Q: The target is the enamine deaminase RidA from Actinomycetes, with this sequence: MYRCIESSTASRCSRFFLAGACPLEDDGTIAAVGDYASQAARCIETMKGALEAAGAGIEDVISTRVLVASSNRSDLVAAWEVVHGAFGDHDVPSTLFGVTVLGYDDQLVEIEAVAAVID

The starting minibinder is: WTVELAAPREDGLRMLARLRRRAESVEFEETDDEMTIRYQWRDGRAPNGRPARRPDAKFVTITIRKRPPQ

Backbone model:
Amino acid sequence: MYRCIESSTASRCSRFFLAGACPLEDDGTIAAVGDYASQAARCIETMKGALEAAGAGIEDVISTRVLVASSNRSDLVAAWEVVHGAFGDHDVPSTLFGVTVLGYDDQLVEIEAVAAVID
Amino acid sequence: WTVELAAPREDGLRMLARLRRRAESVEFEETDDEMTIRYQWRDGRAPNGRPARRPDAKFVTITIRKRPPQ
């Protein structure tokens, strides 16, 4: 009988929603202007830093949205391949979106992520 | 170094408890809308047990915008 879903056992799970990972340099400027793949890589580094600070890692990500400022599928694919490669064997549910613009001038990529950590 | 995230209050409290076990000098402040956790690396290691990506940072600050529960 499956009883763990109604559990008296305290499975302590903390969920959190990362602020959208933008491809910013440390000085607040957008990195790698015009380069979808490089901006995706920078978003990944920003996301990993936030996860680490919260006591988590990329393996704790349970959902992502990848937003790409382009109407060209090749640009979406370029960004996606970087993001997918960064997750490796962690097959996280993800959605890839082409959007008209993102929030910062010159911003081409943004990654939204939700993570969950079990104590 | 500052990280922003959102979480229900209970999840923020669980994160605080975890950080208190794994990090140094953990400080906590709470307002109606936010929770703030400040801490230092312990022995150059991030609270996930791995080497810290920014080992030279003296303090990490996590700002949590509180979300509705459940």

A: All structures and binding effects here are predictions from models, not measurements.

Q: What does R18I+R53A do to the binder?

A: Computed binding goes down sharply. In the starting design, helix residue R18 hydrogen-bonds to the target's S14 and A54 backbone, rests against V117 and forms a salt bridge with D119. The binder's loop residue R53 pairs with target E45 and lies along K48 and E52. Isoleucine and alanine cannot supply those charges, and the mutant has no reliable pose. The starting design remains the reference.

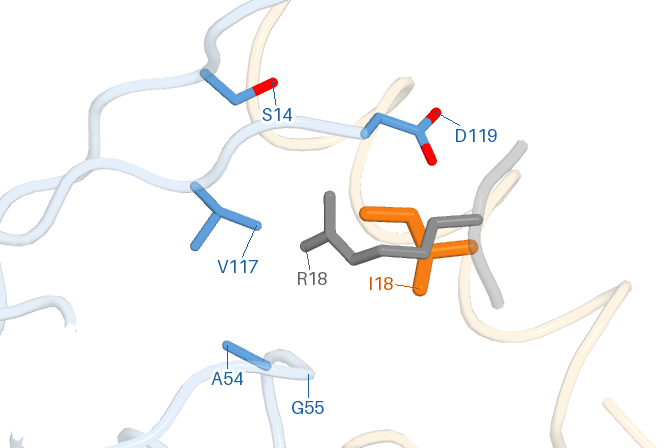
R18I near target S14, A54, V117 and D119, with the old side chain gray, the new one orange and target residues blue. The close-ups each come from a single predicted structure, whose polar contacts are dashed; the text goes by what most predictions agree on, which may be fewer bonds.

Q: What about A6W+D11W, in the first strand and the helix?

A: Computed binding goes down. W6 keeps the backbone hydrogen bond to target F17 and adds packing against F17, L18 and A19. W11 reaches the target's F16 and A54 but gives up the aspartate's salt bridge to R15, while the binder's M15 loses touch with F16. The added bulk may disturb the helix more than it helps.

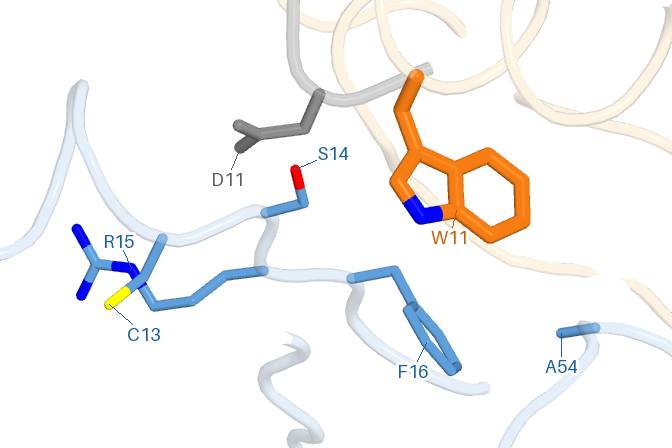
D11W beside target S14, R15, F16 and A54.

Q: How does Y39F+A46N fare?

A: It sends computed binding far down, and the model cannot place the binder with confidence. Phenylalanine lacks the hydroxyl that strand residue Y39 offers to the backbone of target A53. Asparagine puts a larger, polar group where the loop's A46 sat against target E52. Either change could be responsible.

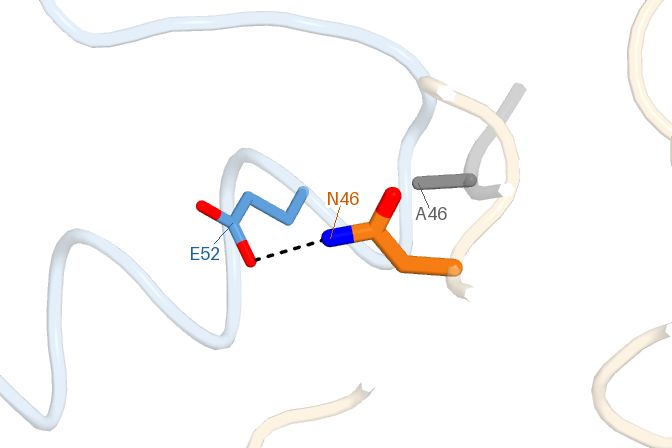
A46N beside target E52.

Q: And D11L+N48Q?

A: Computed binding goes down steeply, with no dependable pose. Leucine cannot replace D11's salt bridge to target R15. The binder's N48 nestles against the target's G55 and A56 loop and hydrogen-bonds to the A56 backbone. Glutamine has the same amide on a longer arm, which may not fit there.

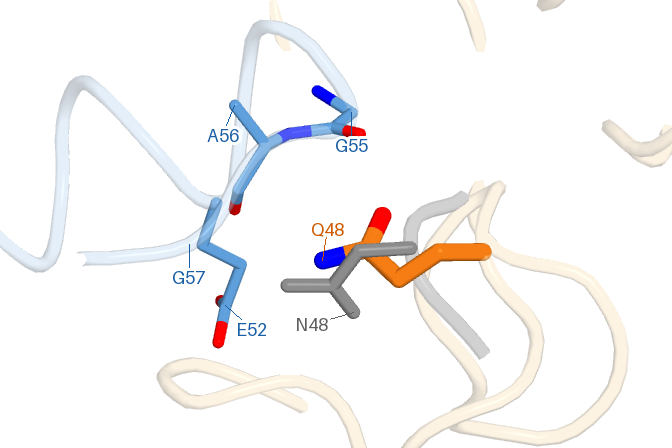
N48Q laid onto the earlier design's pose, near target G55, A56 and G57.

Q: What comes of W41Y+A52P, both in the binder's long loop?

A: Computed binding goes up, and this mutant becomes the reference. W41 lay against target E52, whereas Y41 only grazes it, as do both alanine and proline at binder position 52. The binder's I62 gains contact with target A53 and its W1 loses it. These contacts explain little, though proline might stiffen the loop in a useful shape.

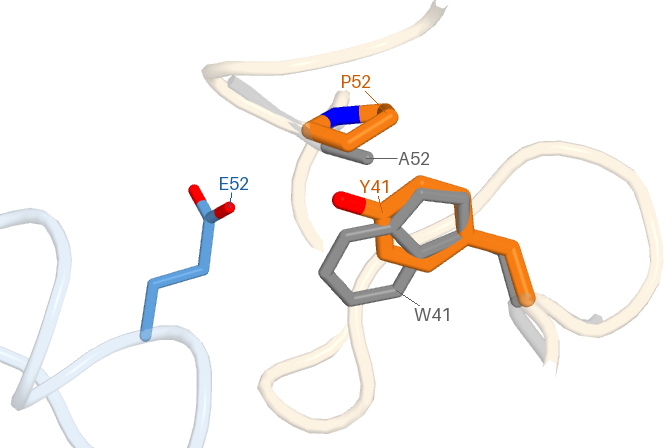
W41Y and A52P around target E52.

Q: What happens with A6S+F59W?

A: Computed binding holds about level, so the reference stays. Serine keeps position 6's bond to target F17, which uses only backbone atoms. Neither ring at binder position 59 touches the target consistently, and the one loss is binder L5's packing on target L18.

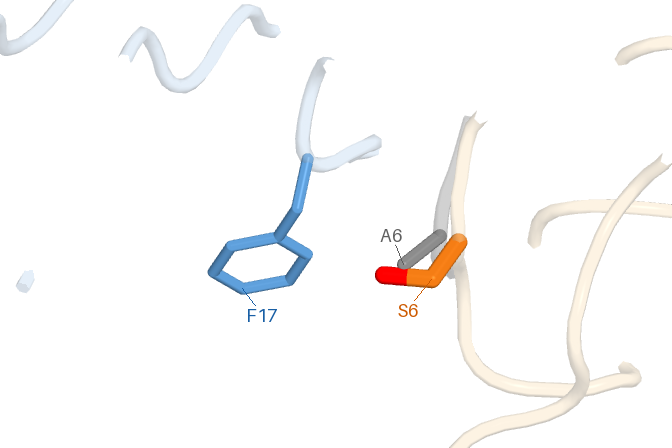
A6S beside target F17.

Q: And if A6S comes with a different partner, as W1E+A6S?

A: Up goes computed binding, and both changes carry into a new reference. W1 rested on target G49, while E1 only brushes G49 and A53. S6 keeps the backbone bond. Elsewhere, the binder's Y41 gains a hydrogen bond to target E52, although its I62 leaves target A53 and its R53 comes near the like-charged target K48. The new bond may help, and a large ring at the binder's tip seems dispensable.

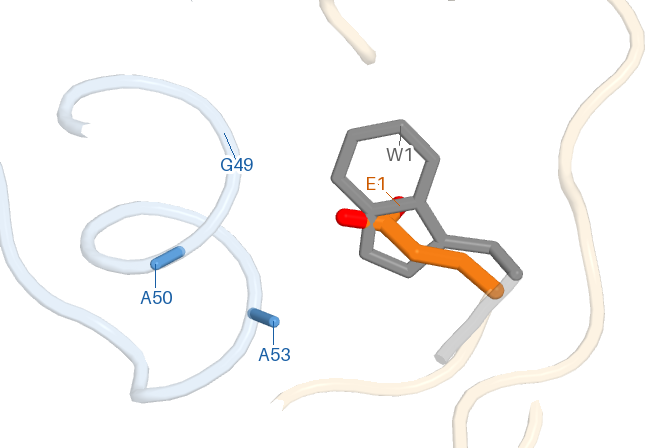
W1E near target G49, A50 and A53.

Q: What is the effect of S6K+R50T?

A: This pair takes computed binding down. K6 still bonds to the backbone of target F17, but threonine cannot make loop residue R50's salt bridge to target E59. The binder also loses hydrogen bonds from Y41 to target E52 and from D11 to the target's R15 backbone. The missing charge pair is a plausible cause, though it is not tested alone.

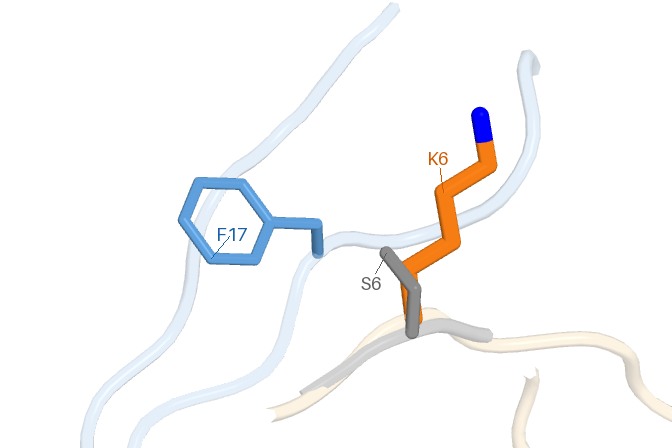
S6K beside target F17.

Q: How about R18K+Y41K?

A: Computed binding goes down. K18 keeps the salt bridge to target D119 but loses arginine's contacts with S14, A54 and V117. K41 makes no lasting contact in place of tyrosine's bond to target E52, and the binder's R21 lets go of D119. Charge alone seems insufficient at position 18, where arginine's branched tip can donate hydrogen bonds to several partners.

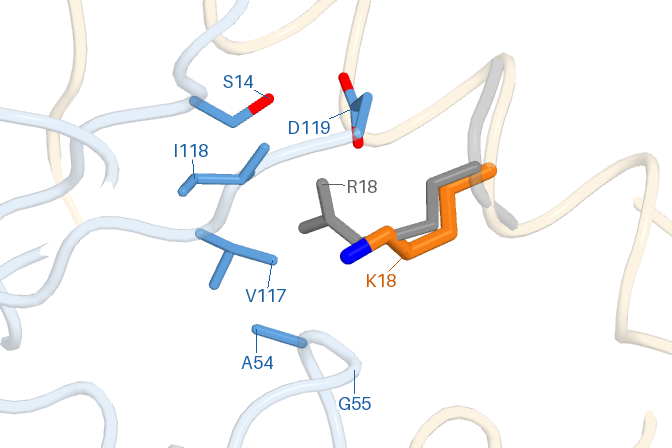
R18K among target S14, A54, V117 and D119.

Q: What does E4V+L5E do in the first strand?

A: Computed binding goes a long way down, and the binder shifts. Its backbone bonds from position 4 to target A19 and from S6 to target F17 both vanish, and V4 meets target L24 instead. L5 had packed against the target's F16 and L18, whereas E5 only skims nearby residues. A charge on that greasy patch probably unseats the strand.

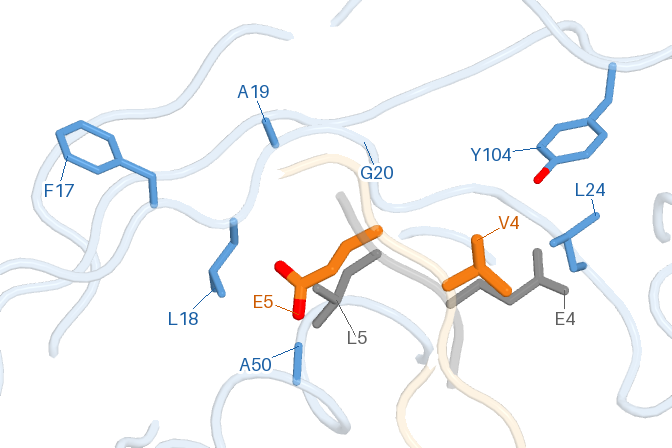
L5E and E4V near target F17, L18, A19 and L24, with the old binder laid onto the new pose.

Q: And R50M+R53V in the loop?

A: The result is a large step down in computed binding. M50 loses the salt bridge to target E59. V53 keeps its backbone bond and packing with target E52 but loses the bridge to E45. It also ends the like-charge encounter with target K48, yet that relief apparently counts for less than the pairings with the two glutamates.

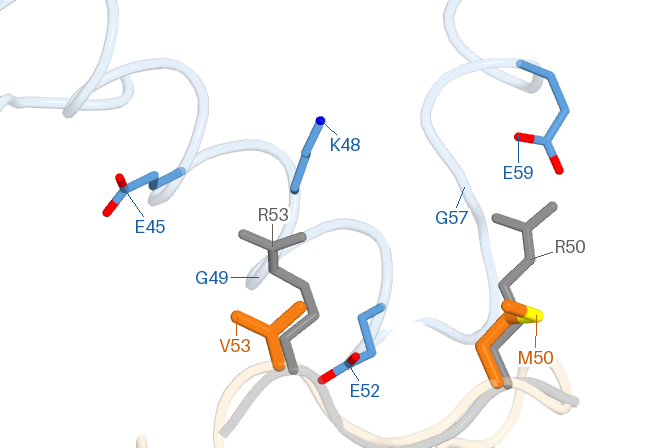
R53V and R50M near target E45, K48, E52 and E59.

Q: Where does Y41L+P47V lead?

A: Far down in computed binding. Leucine has no hydroxyl to bond with target E52 and makes no consistent contact. V47 touches target G55 just as proline did. One lost bond hardly explains so large a drop, so losing proline's constraint on the loop may contribute.

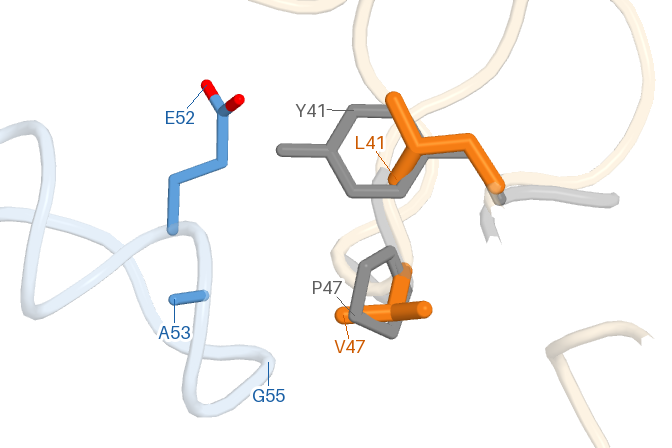
P47V and Y41L near target E52, A53 and G55.

Q: What about E1L+A46K?

A: Computed binding goes down markedly. L1, like glutamate, hardly reaches the target. K46 gains a salt bridge to target E52, but the binder's Y41 loses its bond to that same residue, P47 leaves target G55, and R21 leaves target D119. Lysine may crowd a spot that suits alanine, so a new charge pair need not be a net gain.

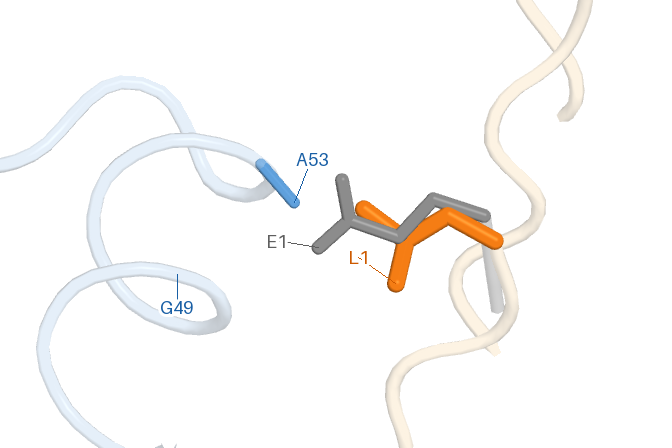
E1L near target G49 and A53.

Q: How does Y39L+P52R compare?

A: Here computed binding goes down. L39 cannot make tyrosine's hydrogen bond to the backbone of target A53, and the binder's R52 only grazes target E52 despite their opposite charges. Binder contacts from V3 to A53, R21 to D119 and Y41 to E52 also disappear. As with Y39F, the missing hydroxyl is a suspect, but the partner change clouds the reading.

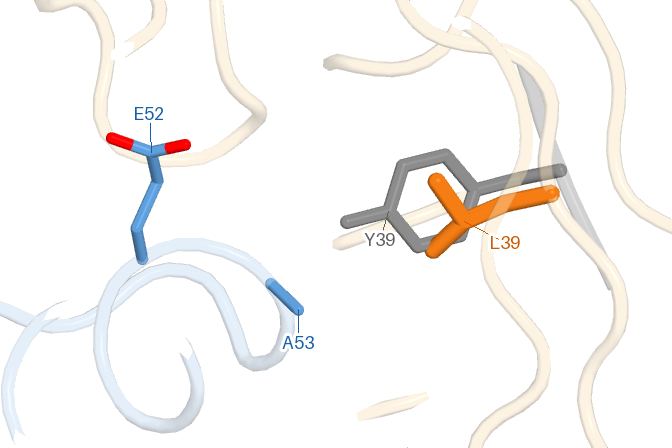
Y39L beside target E52 and A53.

Q: What follows from M15H+N48H?

A: Computed binding goes down heavily, and no trustworthy pose emerges. The binder's M15 lay against target F16 and A54, a nonpolar surface that probably suits flexible methionine better than a polar ring. Histidine at binder position 48 may also be too bulky to copy asparagine's bond to the target's A56 backbone.

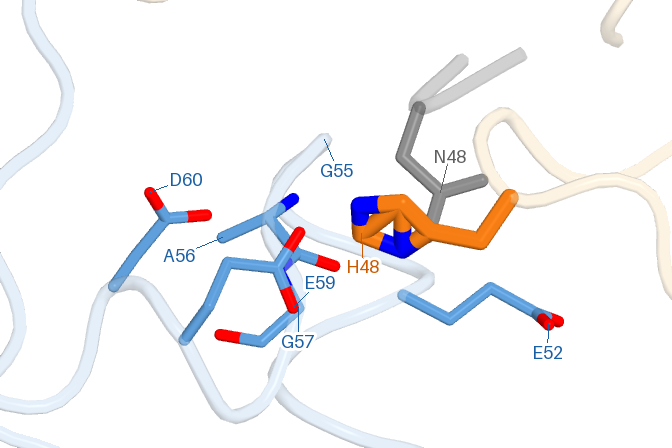
N48H laid onto the earlier design's pose, near target G55, A56, G57 and E59.

Q: And S6I+N48T?

A: With these, computed binding goes down. I6 preserves the backbone bond to target F17. T48 still sits against target G55 and A56 but makes no hydrogen bond to A56, and the binder's Y41 loses its bond to target E52. Together with the glutamine and histidine mutants, this suggests that asparagine has the reach and shape this loop needs.

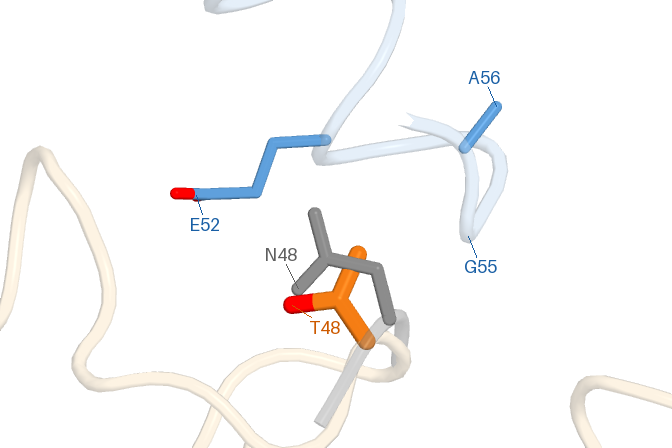
N48T beside target E52, G55 and A56.

Q: What does D11N+V60I give?

A: Computed binding goes well down, and the binder's placement becomes uncertain. Asparagine resembles D11 in shape but lacks the charge for a salt bridge to target R15. Isoleucine adds a carbon where the binder's strand residue V60 already touches target A53. Lost charge, crowding or both could account for it.

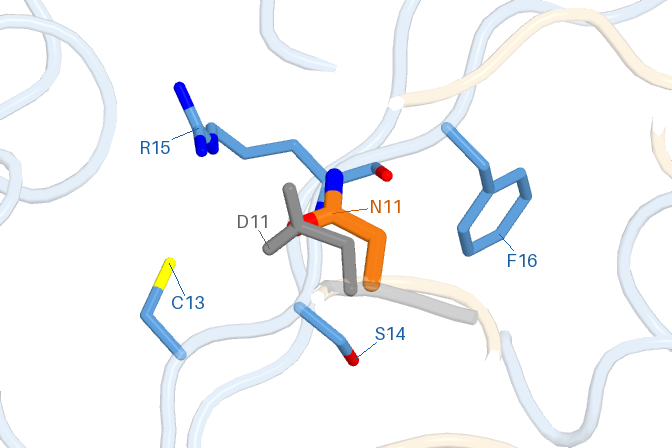
D11N laid onto the earlier design's pose, near target S14, R15 and F16.

Q: Which design comes out best overall?

A: The reference carrying W1E+A6S+W41Y+A52P. Its computed binding is far up on the start, and its interface is modeled with confidence. Its sequence is: ETVELSAPREDGLRMLARLRRRAESVEFEETDDEMTIRYQYRDGRAPNGRPPRRPDAKFVTITIRKRPPQ

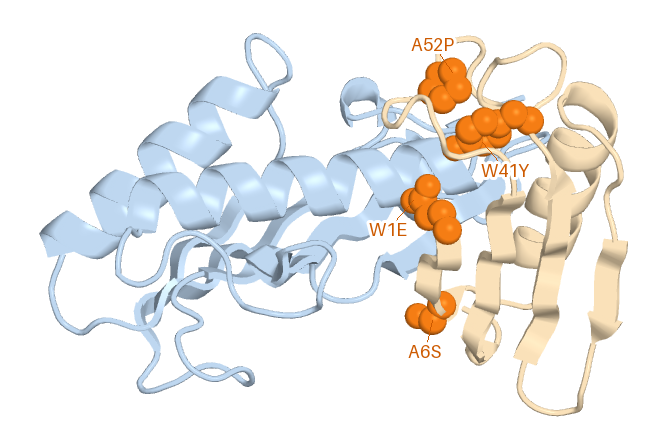
The final complex, with the target pale blue, the binder pale orange and the side chains that differ from the start as orange spheres.

Q: So what does this target want from a binder?

A: The changes came in pairs, so each position's role is an inference. The predictions favor a strand whose positions 4 and 6 pair with the backbone of target A19 and F17, with nonpolar V3, L5 and A7 covering the target's A50, A53, L18 and F16. On the helix, they favor acidic D11 for target R15, methionine at 15 for F16 and A54, and arginines at 18 and 21 for D119.

Around the target's helix and the loop after it, they favor binder tyrosines at 39 and 41 to bond with the A53 backbone and E52, a small A46, and N48 for the A56 backbone. Arginines at 50, 53 and 54 meet target E59, E45 and D26, and prolines at 47 and 52 may hold the loop's shape.

The models argue against putting a charge at binder position 5, removing the charges at 11, 18, 50 or 53, or adding bulk at 46 or 48. They tend to favor keeping well-placed hydrogen bonds and salt bridges over adding contact with larger side chains.